Redesigning a nanobody against a Triparma DM2 domain-containing protein

The target is the DM2 domain-containing protein from Triparma, possibly one domain of it: MLLKSLQVLRLSPQLSNLIGTQTSSRPQAVKKVWEYIKSHNLQSCPTGDKRYIISDPKMLSTFGESRIHMLQLGRLMKPHFKEPVE

The starting nanobody, numbered sequentially along its chain: QVQLVESGGGVVQPGRSLRLSCAASGSTSNIFYMGWYRQAPGKQRELVASIIVIVGITNYADSVKGRFTISRDNSKNTMYLQMNSLKPEDTAVYYCYAIVARSLDDWGGDYEDYWGQGTQVTVSS

The predicted pose of the binder on its target:
Amino acid sequence: MLLKSLQVLRLSPQLSNLIGTQTSSRPQAVKKVWEYIKSHNLQSCPTGDKRYIISDPKMLSTFGESRIHMLQLGRLMKPHFKEPVE
Amino acid sequence: QVQLVESGGGVVQPGRSLRLSCAASGSTSNIFYMGWYRQAPGKQRELVASIIVIVGITNYADSVKGRFTISRDNSKNTMYLQMNSLKPEDTAVYYCYAIVARSLDDWGGDYEDYWGQGTQVTVSS
């Protein structure tokens, strides 16, 4: 029996477009989303509060929020994990 | 439940160094993010340095880049802030902060955050 953290899942089209893969485990997808956020300097809230992510077009298309508090990220990612890969 | 305990604060002269520690205890296996924040009198709490634990990505406030280094010892569940070339402007209460994901497999609103009690750093001649 695989641990849930090792299970590979199909991703939504939006998340696949954002992170460049059609399948991923949940931890690896979270890792790739954060690599995207860092490489595009999206922790750019005008207040200086780095707990907020300011969405670019791909992030907005994927998660539907123009400003994302990092506490929300788990909830926003959940619908993007689909069925397991056989 | 996660508990965060800071240590290493004190009074130092400008140009000197301090090393802050944040010991995490309790249900620490799913710590997603850790950071050092500081609050000077009359100012809002601000990020100093952070690490996204699962990817090792660090972030620093512009005012501390090149002088401060965040690091983490996974074996001790302890985060550190090495503060070099301290300036009077660095005077503040420094807080440890963590975000815990209950499970990396269940992301539906299960993140929680925790703050330490703070440790005072005073830089004065």

All structures and binding outcomes here are predictions from a modeled interface, not measurements.

The first mutant, N59P/D106V, has a predicted loss of affinity against the starting design, its parent. The binder's Asp106 forms a salt bridge with target Lys78, while its Asn59 only grazes target Lys38, Gln43 and Lys50. The mutant cannot be placed reliably, so either the lost charge or proline's backbone constraint could be responsible.

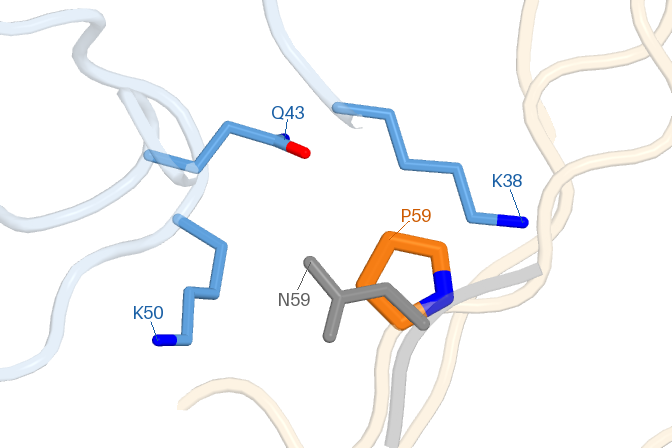
N59P beside target Lys38, Gln43 and Lys50, with the old side chain gray, the new one orange and target residues blue. The close-ups each come from a single predicted structure, whose polar contacts are dashed; the text follows the consensus of the predictions, so the two can differ.

W107F likely makes the binder neither tighter nor looser than the parent. Tryptophan rests against target Arg26 and Val30, whereas the smaller phenylalanine only brushes Arg26. That packing seems to contribute little, and the starting design remains the parent.

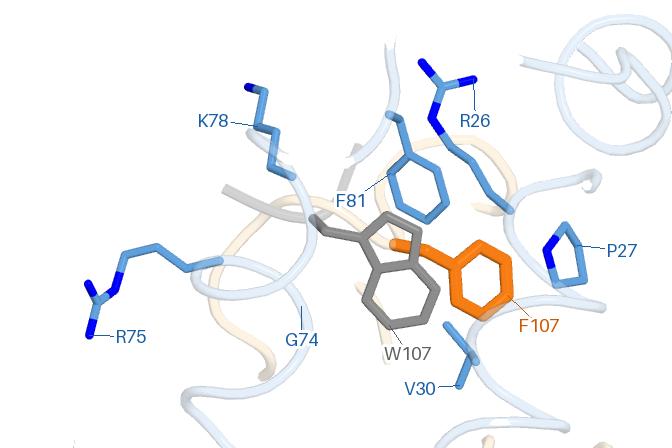
W107F with target residues including Arg26, Pro27 and Val30.

F32L/I52L is a probable improvement on this target. The binder's Leu52 lies against target Trp34, as isoleucine did, while Leu32 gives up phenylalanine's contacts with target Val30 and Trp34. Elsewhere, binder Tyr111 picks up target Leu73. Leucine may fit better around the indole ring, but neither substitution can be credited alone. Both carry forward.

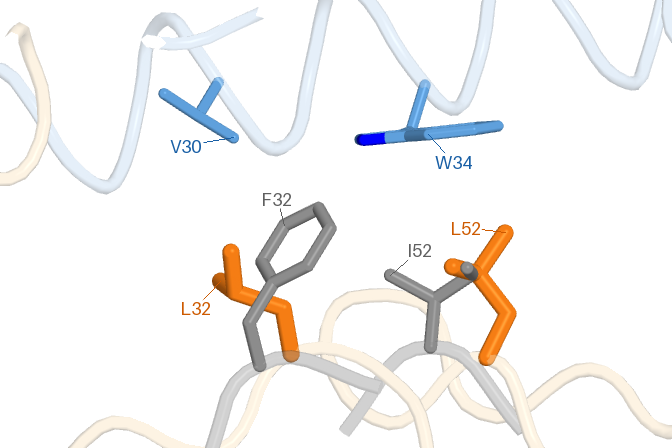
F32L/I52L beside target Val30 and Trp34.

I57L/Y111F is predicted to weaken binding. In the parent, Ile57 leans on target Lys38, and Tyr111 covers target Leu71, Leu73 and Gly74. The substitutions merely move a branch and remove a hydroxyl, and without a trustworthy model of the complex the loss is unexplained.

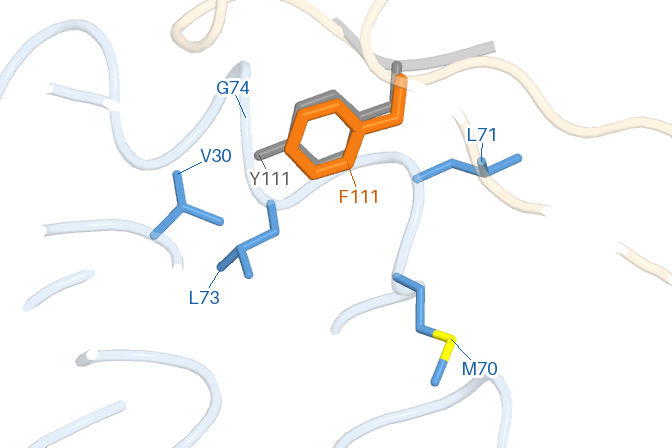
Y111F with target residues including Leu71, Leu73 and Gly74.

For I57L/G109I, the expected outcome is better engagement of the target. The binder's Leu57 stays on target Lys38. Its Ile109 keeps glycine's backbone-to-backbone hydrogen bond with target Arg75 and adds packing against target Lys78 and Phe81. Covering a lysine's aliphatic stem and an aromatic ring plausibly helps, though that effect is not isolated. Binder Leu32 also gains target Trp34, and binder Tyr33 gains target Lys50 and Arg51, while binder Trp107 and Tyr111 lose their packing with target Arg26 and Leu73, respectively. This mutant becomes the parent.

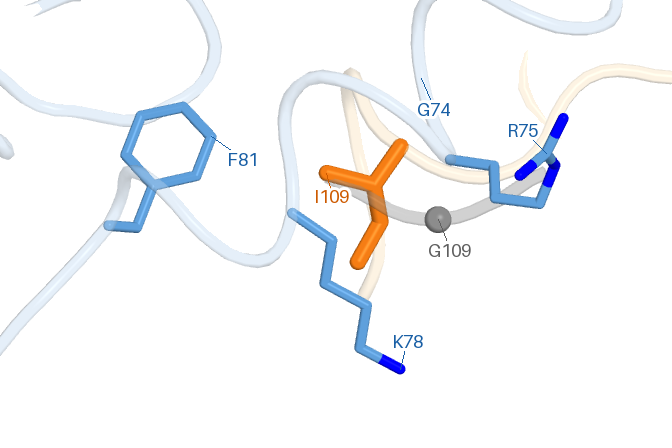
G109I beside target Gly74, Arg75, Lys78 and Phe81.

I54N/Y111F/E112I brings a large predicted loss of affinity. The parent's Ile54 spans Val30, Lys31 and Trp34 on a target helix, its Tyr111 meets target Leu71 and Gly74, and its Glu112 hardly reaches Leu71. A polar asparagine on the nonpolar helix patch is a reasonable suspect, but there are three changes and no dependable pose.

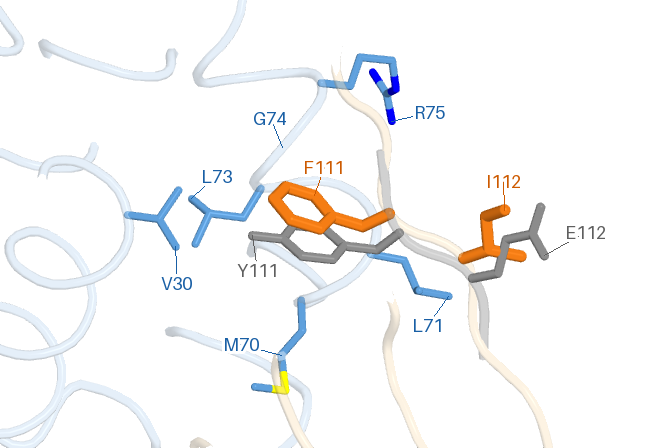
Y111F/E112I with target residues including Leu71, Gly74 and Arg75.

L52F/I99Q/Y111L likely makes a much looser binder. In the parent, Leu52 sits on target Trp34, Ile99 on target Met70 and Leu71, and Tyr111 on target Leu71 and Gly74. Phenylalanine might crowd the tryptophan, and glutamine would put an amide against hydrophobic side chains, though the mutant's placement is too uncertain to confirm either.

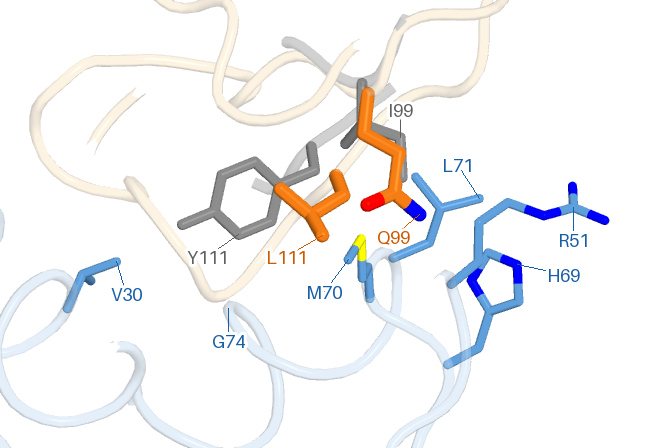
I99Q/Y111L overlaid on the parent's pose, near target Met70, Leu71 and Gly74.

L32F/Y111F is a probable impairment, and a large one. Binder Phe32 still touches target Trp34, and binder Phe111 keeps target Leu71 but loses Gly74. Farther off, binder Tyr33 leaves target Lys50, and binder Val55 loses both its packing and its backbone hydrogen bond with target Lys38. This suggests a shift across the interface, which cannot be assigned to either substitution alone.

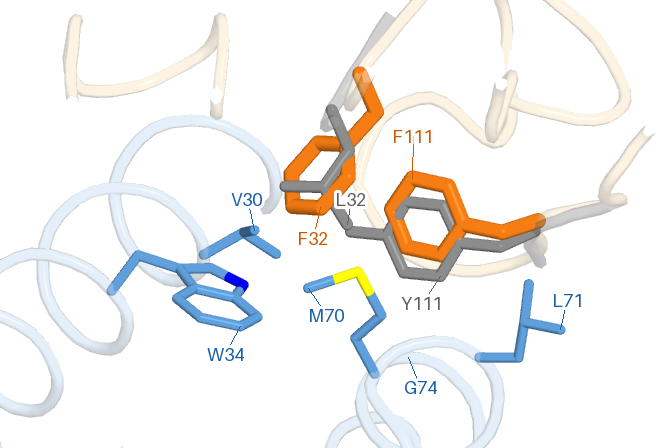
L32F/Y111F with target Val30, Trp34, Met70, Leu71 and Gly74.

Y97A/E112S makes predicted binding far weaker. The parent's Tyr97 lies against target Arg51, whereas its Glu112 makes only marginal contact with target Leu71. No reliable complex emerges, but aromatic rings are good partners for arginine, and alanine would leave that surface uncovered.

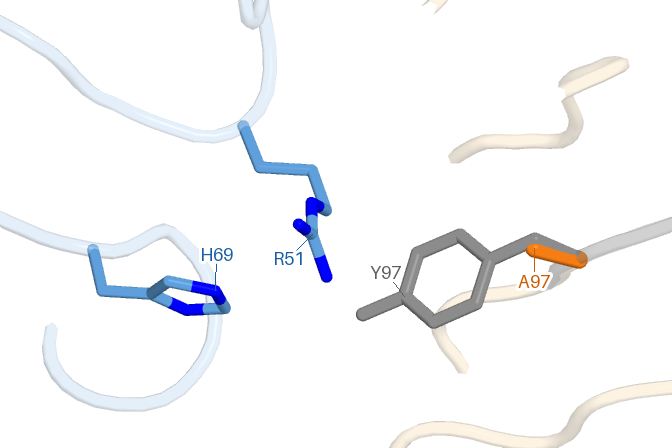
Y97A overlaid on the parent's pose, beside target Arg51 and His69.

With G56D/D105E/Y111F, the computed outcome is improved engagement. Binder Asp56 just reaches target Lys38, where glycine had no stable contact, so some charge attraction is possible. Binder Glu105 loses aspartate's faint contacts with target Leu3 and Lys4, and binder Phe111 keeps target Gly74 but not Leu71. These contacts hardly explain the gain, although Y111F, so far seen only in poorer mutants, is evidently tolerated in this company. All three substitutions enter the parent.

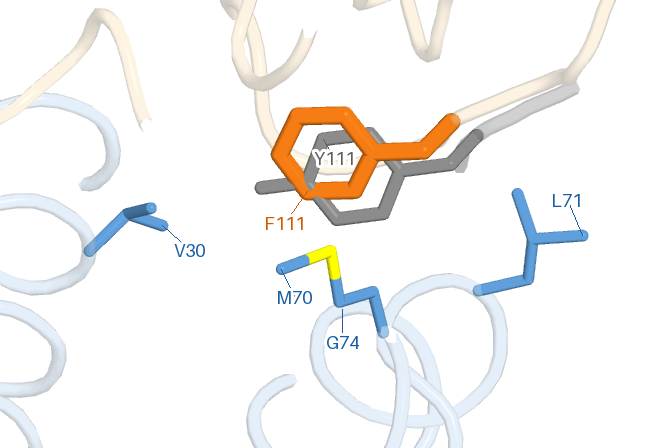
Y111F beside target Val30, Met70, Leu71 and Gly74.

I99V gives a predicted gain in affinity and is kept. Valine packs against target Met70 and Leu71 just as isoleucine does, although binder Tyr97 loses a hydrogen bond to target Arg51. Here the credit belongs to one substitution. The contacts offer no clear reason, but a branched side chain one carbon smaller may settle more easily on this hydrophobic patch.

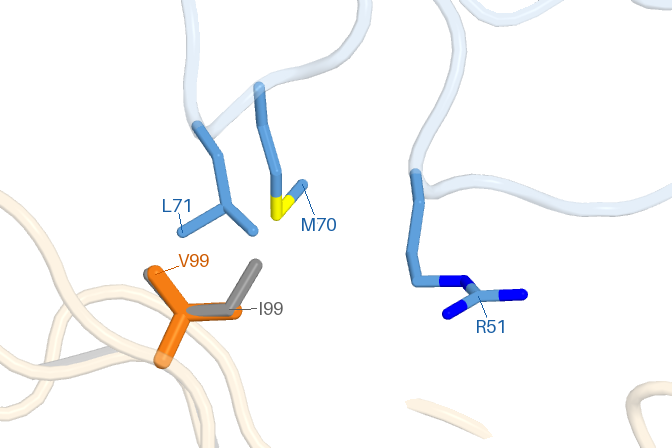
I99V beside target Arg51, Met70 and Leu71.

S50T/L52D/V99L likely leaves the binder far looser than its parent. The parent's Ser50 only skims target Lys50, but its Leu52 and Val99 cover target Trp34 and the Met70 and Leu71 pair, respectively. Burying a carboxylate against tryptophan should be costly, and leucine may fit poorly in valine's place. Both are inferences, since the mutant has no convincing pose.

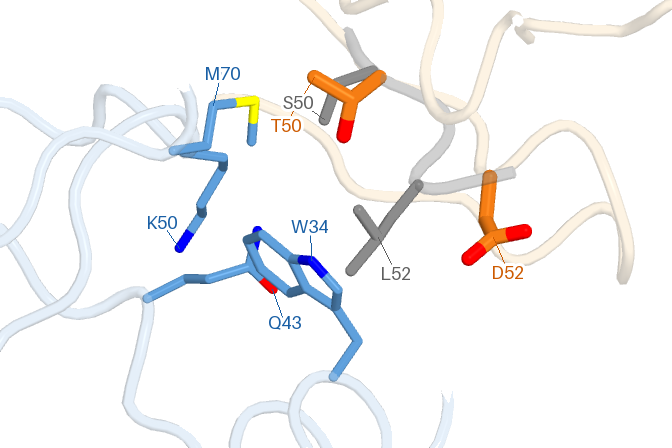
S50T/L52D overlaid on the parent's pose, with target Trp34, Gln43, Lys50 and Met70.

L57G is a probable impairment on this target. Leucine lies along target Lys38, which glycine scarcely reaches, and binder Tyr33 also loses target Lys50. This single substitution argues that a nonpolar side chain against the lysine is useful, although glycine's flexibility may add to the cost.

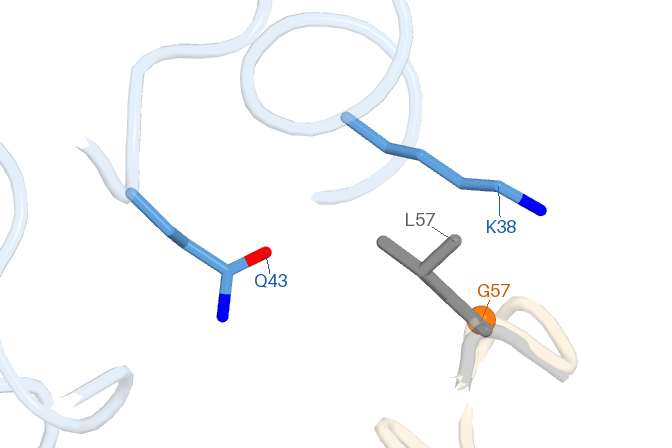
L57G beside target Lys38 and Gln43.

I54V/W107F/I109G is expected to weaken binding greatly. It shortens binder Ile54, which covers target Val30, Lys31 and Trp34, and removes the side chain that binder Ile109 sets against target Lys78. Binder Trp107 only grazes target Arg26 and Pro27, and W107F alone was neutral earlier, so the isoleucines are the likelier losses. The mutant's binding geometry is unresolved.

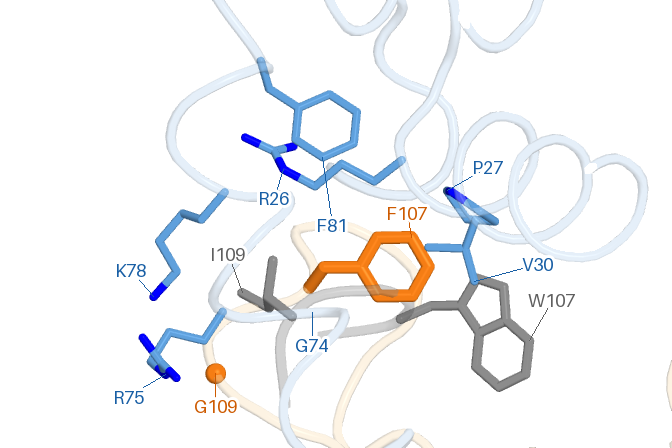
W107F/I109G overlaid on the parent's pose, near target Arg26, Pro27, Lys78 and Phe81.

For S50A/L52I/G108H, the modeled outcome is a large loss of engagement. The parent's Leu52 packs against target Trp34, while its Ser50 and Gly108 lightly touch target Lys50 and Val30, respectively. Isoleucine undoes part of an earlier favorable pair, and histidine may strain the loop, but there is no credible pose to distinguish these ideas.

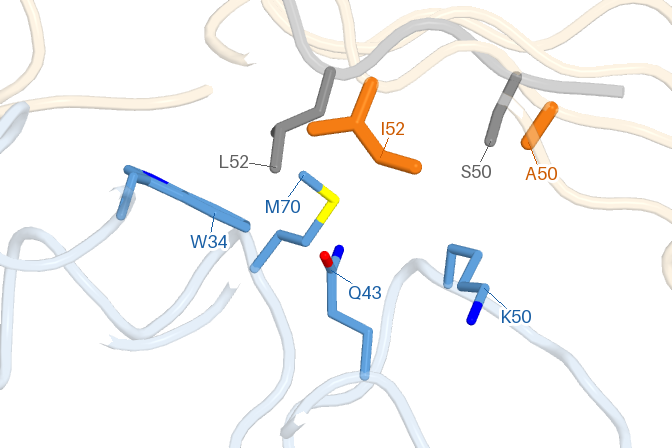
S50A/L52I with target Trp34, Gln43, Lys50 and Met70.

L57S/G108F shows a steep drop in predicted affinity. Binder Ser57 still meets target Lys38, binder Phe108 trades glycine's glancing contact with target Val30 for packing on target Lys78, and binder Phe111 gains contact with target Gly74. The added contacts do not explain the drop. Serine may cover the lysine less well than leucine, or the loop may need glycine's backbone freedom.

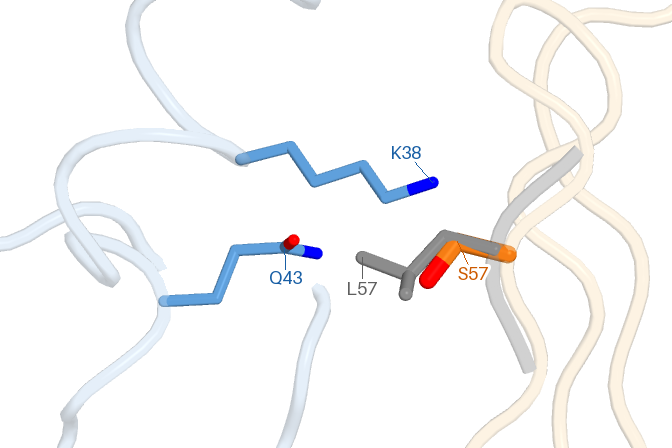
L57S beside target Lys38 and Gln43.

Y97D/L104S likely makes a far looser binder. Binder Asp97 replaces ring packing on target Arg51 with a salt bridge, and binder Ser104 swaps leucine's packing on target Ser5 for a backbone hydrogen bond with target Arg26. Binder Phe111 gains target Leu71 and Gly74, but binder Tyr37 loses its hydrogen bond to target Arg51. The new polar interactions apparently fail to repay the lost packing and the cost of shedding water.

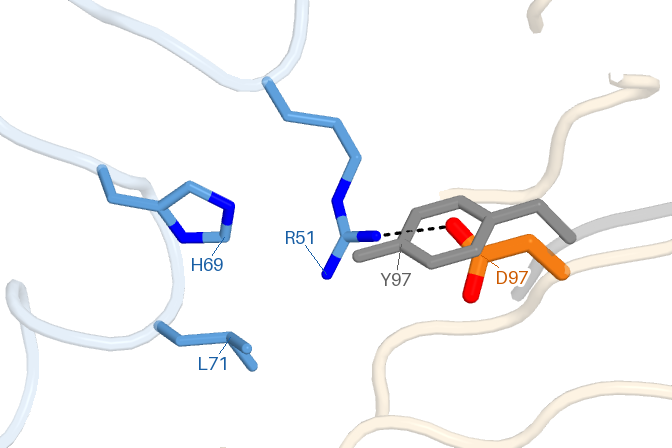
Y97D beside target Arg51, His69 and Leu71.

The best design carries F32L/I52L/G56D/I57L/I99V/D105E/G109I/Y111F and is predicted to bind far better than the start, with a confidently modeled interface: QVQLVESGGGVVQPGRSLRLSCAASGSTSNILYMGWYRQAPGKQRELVASILVIVDLTNYADSVKGRFTISRDNSKNTMYLQMNSLKPEDTAVYYCYAVVARSLEDWGIDFEDYWGQGTQVTVSS

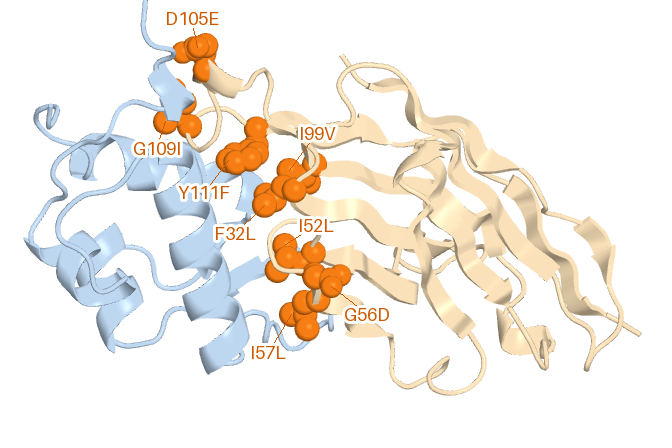
The final complex, with the target pale blue, the binder pale orange and side chains that differ from the start as orange spheres.

The predictions favor aliphatic side chains along the target helix running through Val30, Trp34 and Lys38. Binder Leu32, Leu52, Ile54 and Val55 gather around the tryptophan, while Val55 and Leu57 cover the lysine. Target Met70 and Leu71 suit a compact valine at binder position 99, and target Lys78 accepts an isoleucine at 109. Of these preferences, only valine over isoleucine at 99 and leucine over glycine at 57 rest on single substitutions.

Around target Lys50 and Arg51, the models favor keeping binder Tyr33, Tyr37 and Tyr97, with Tyr37 hydrogen bonding to target Asp49 and Arg51. Even these basic residues seem well served by packing. Binder position 107 tolerates phenylalanine in the starting design, and position 111 does so in some combinations. The predictions argue against polar replacements at binder positions 52, 54, 57 and 99, removing the ring at 97, and adding bulk at 108, though each warning comes from mutants with several substitutions.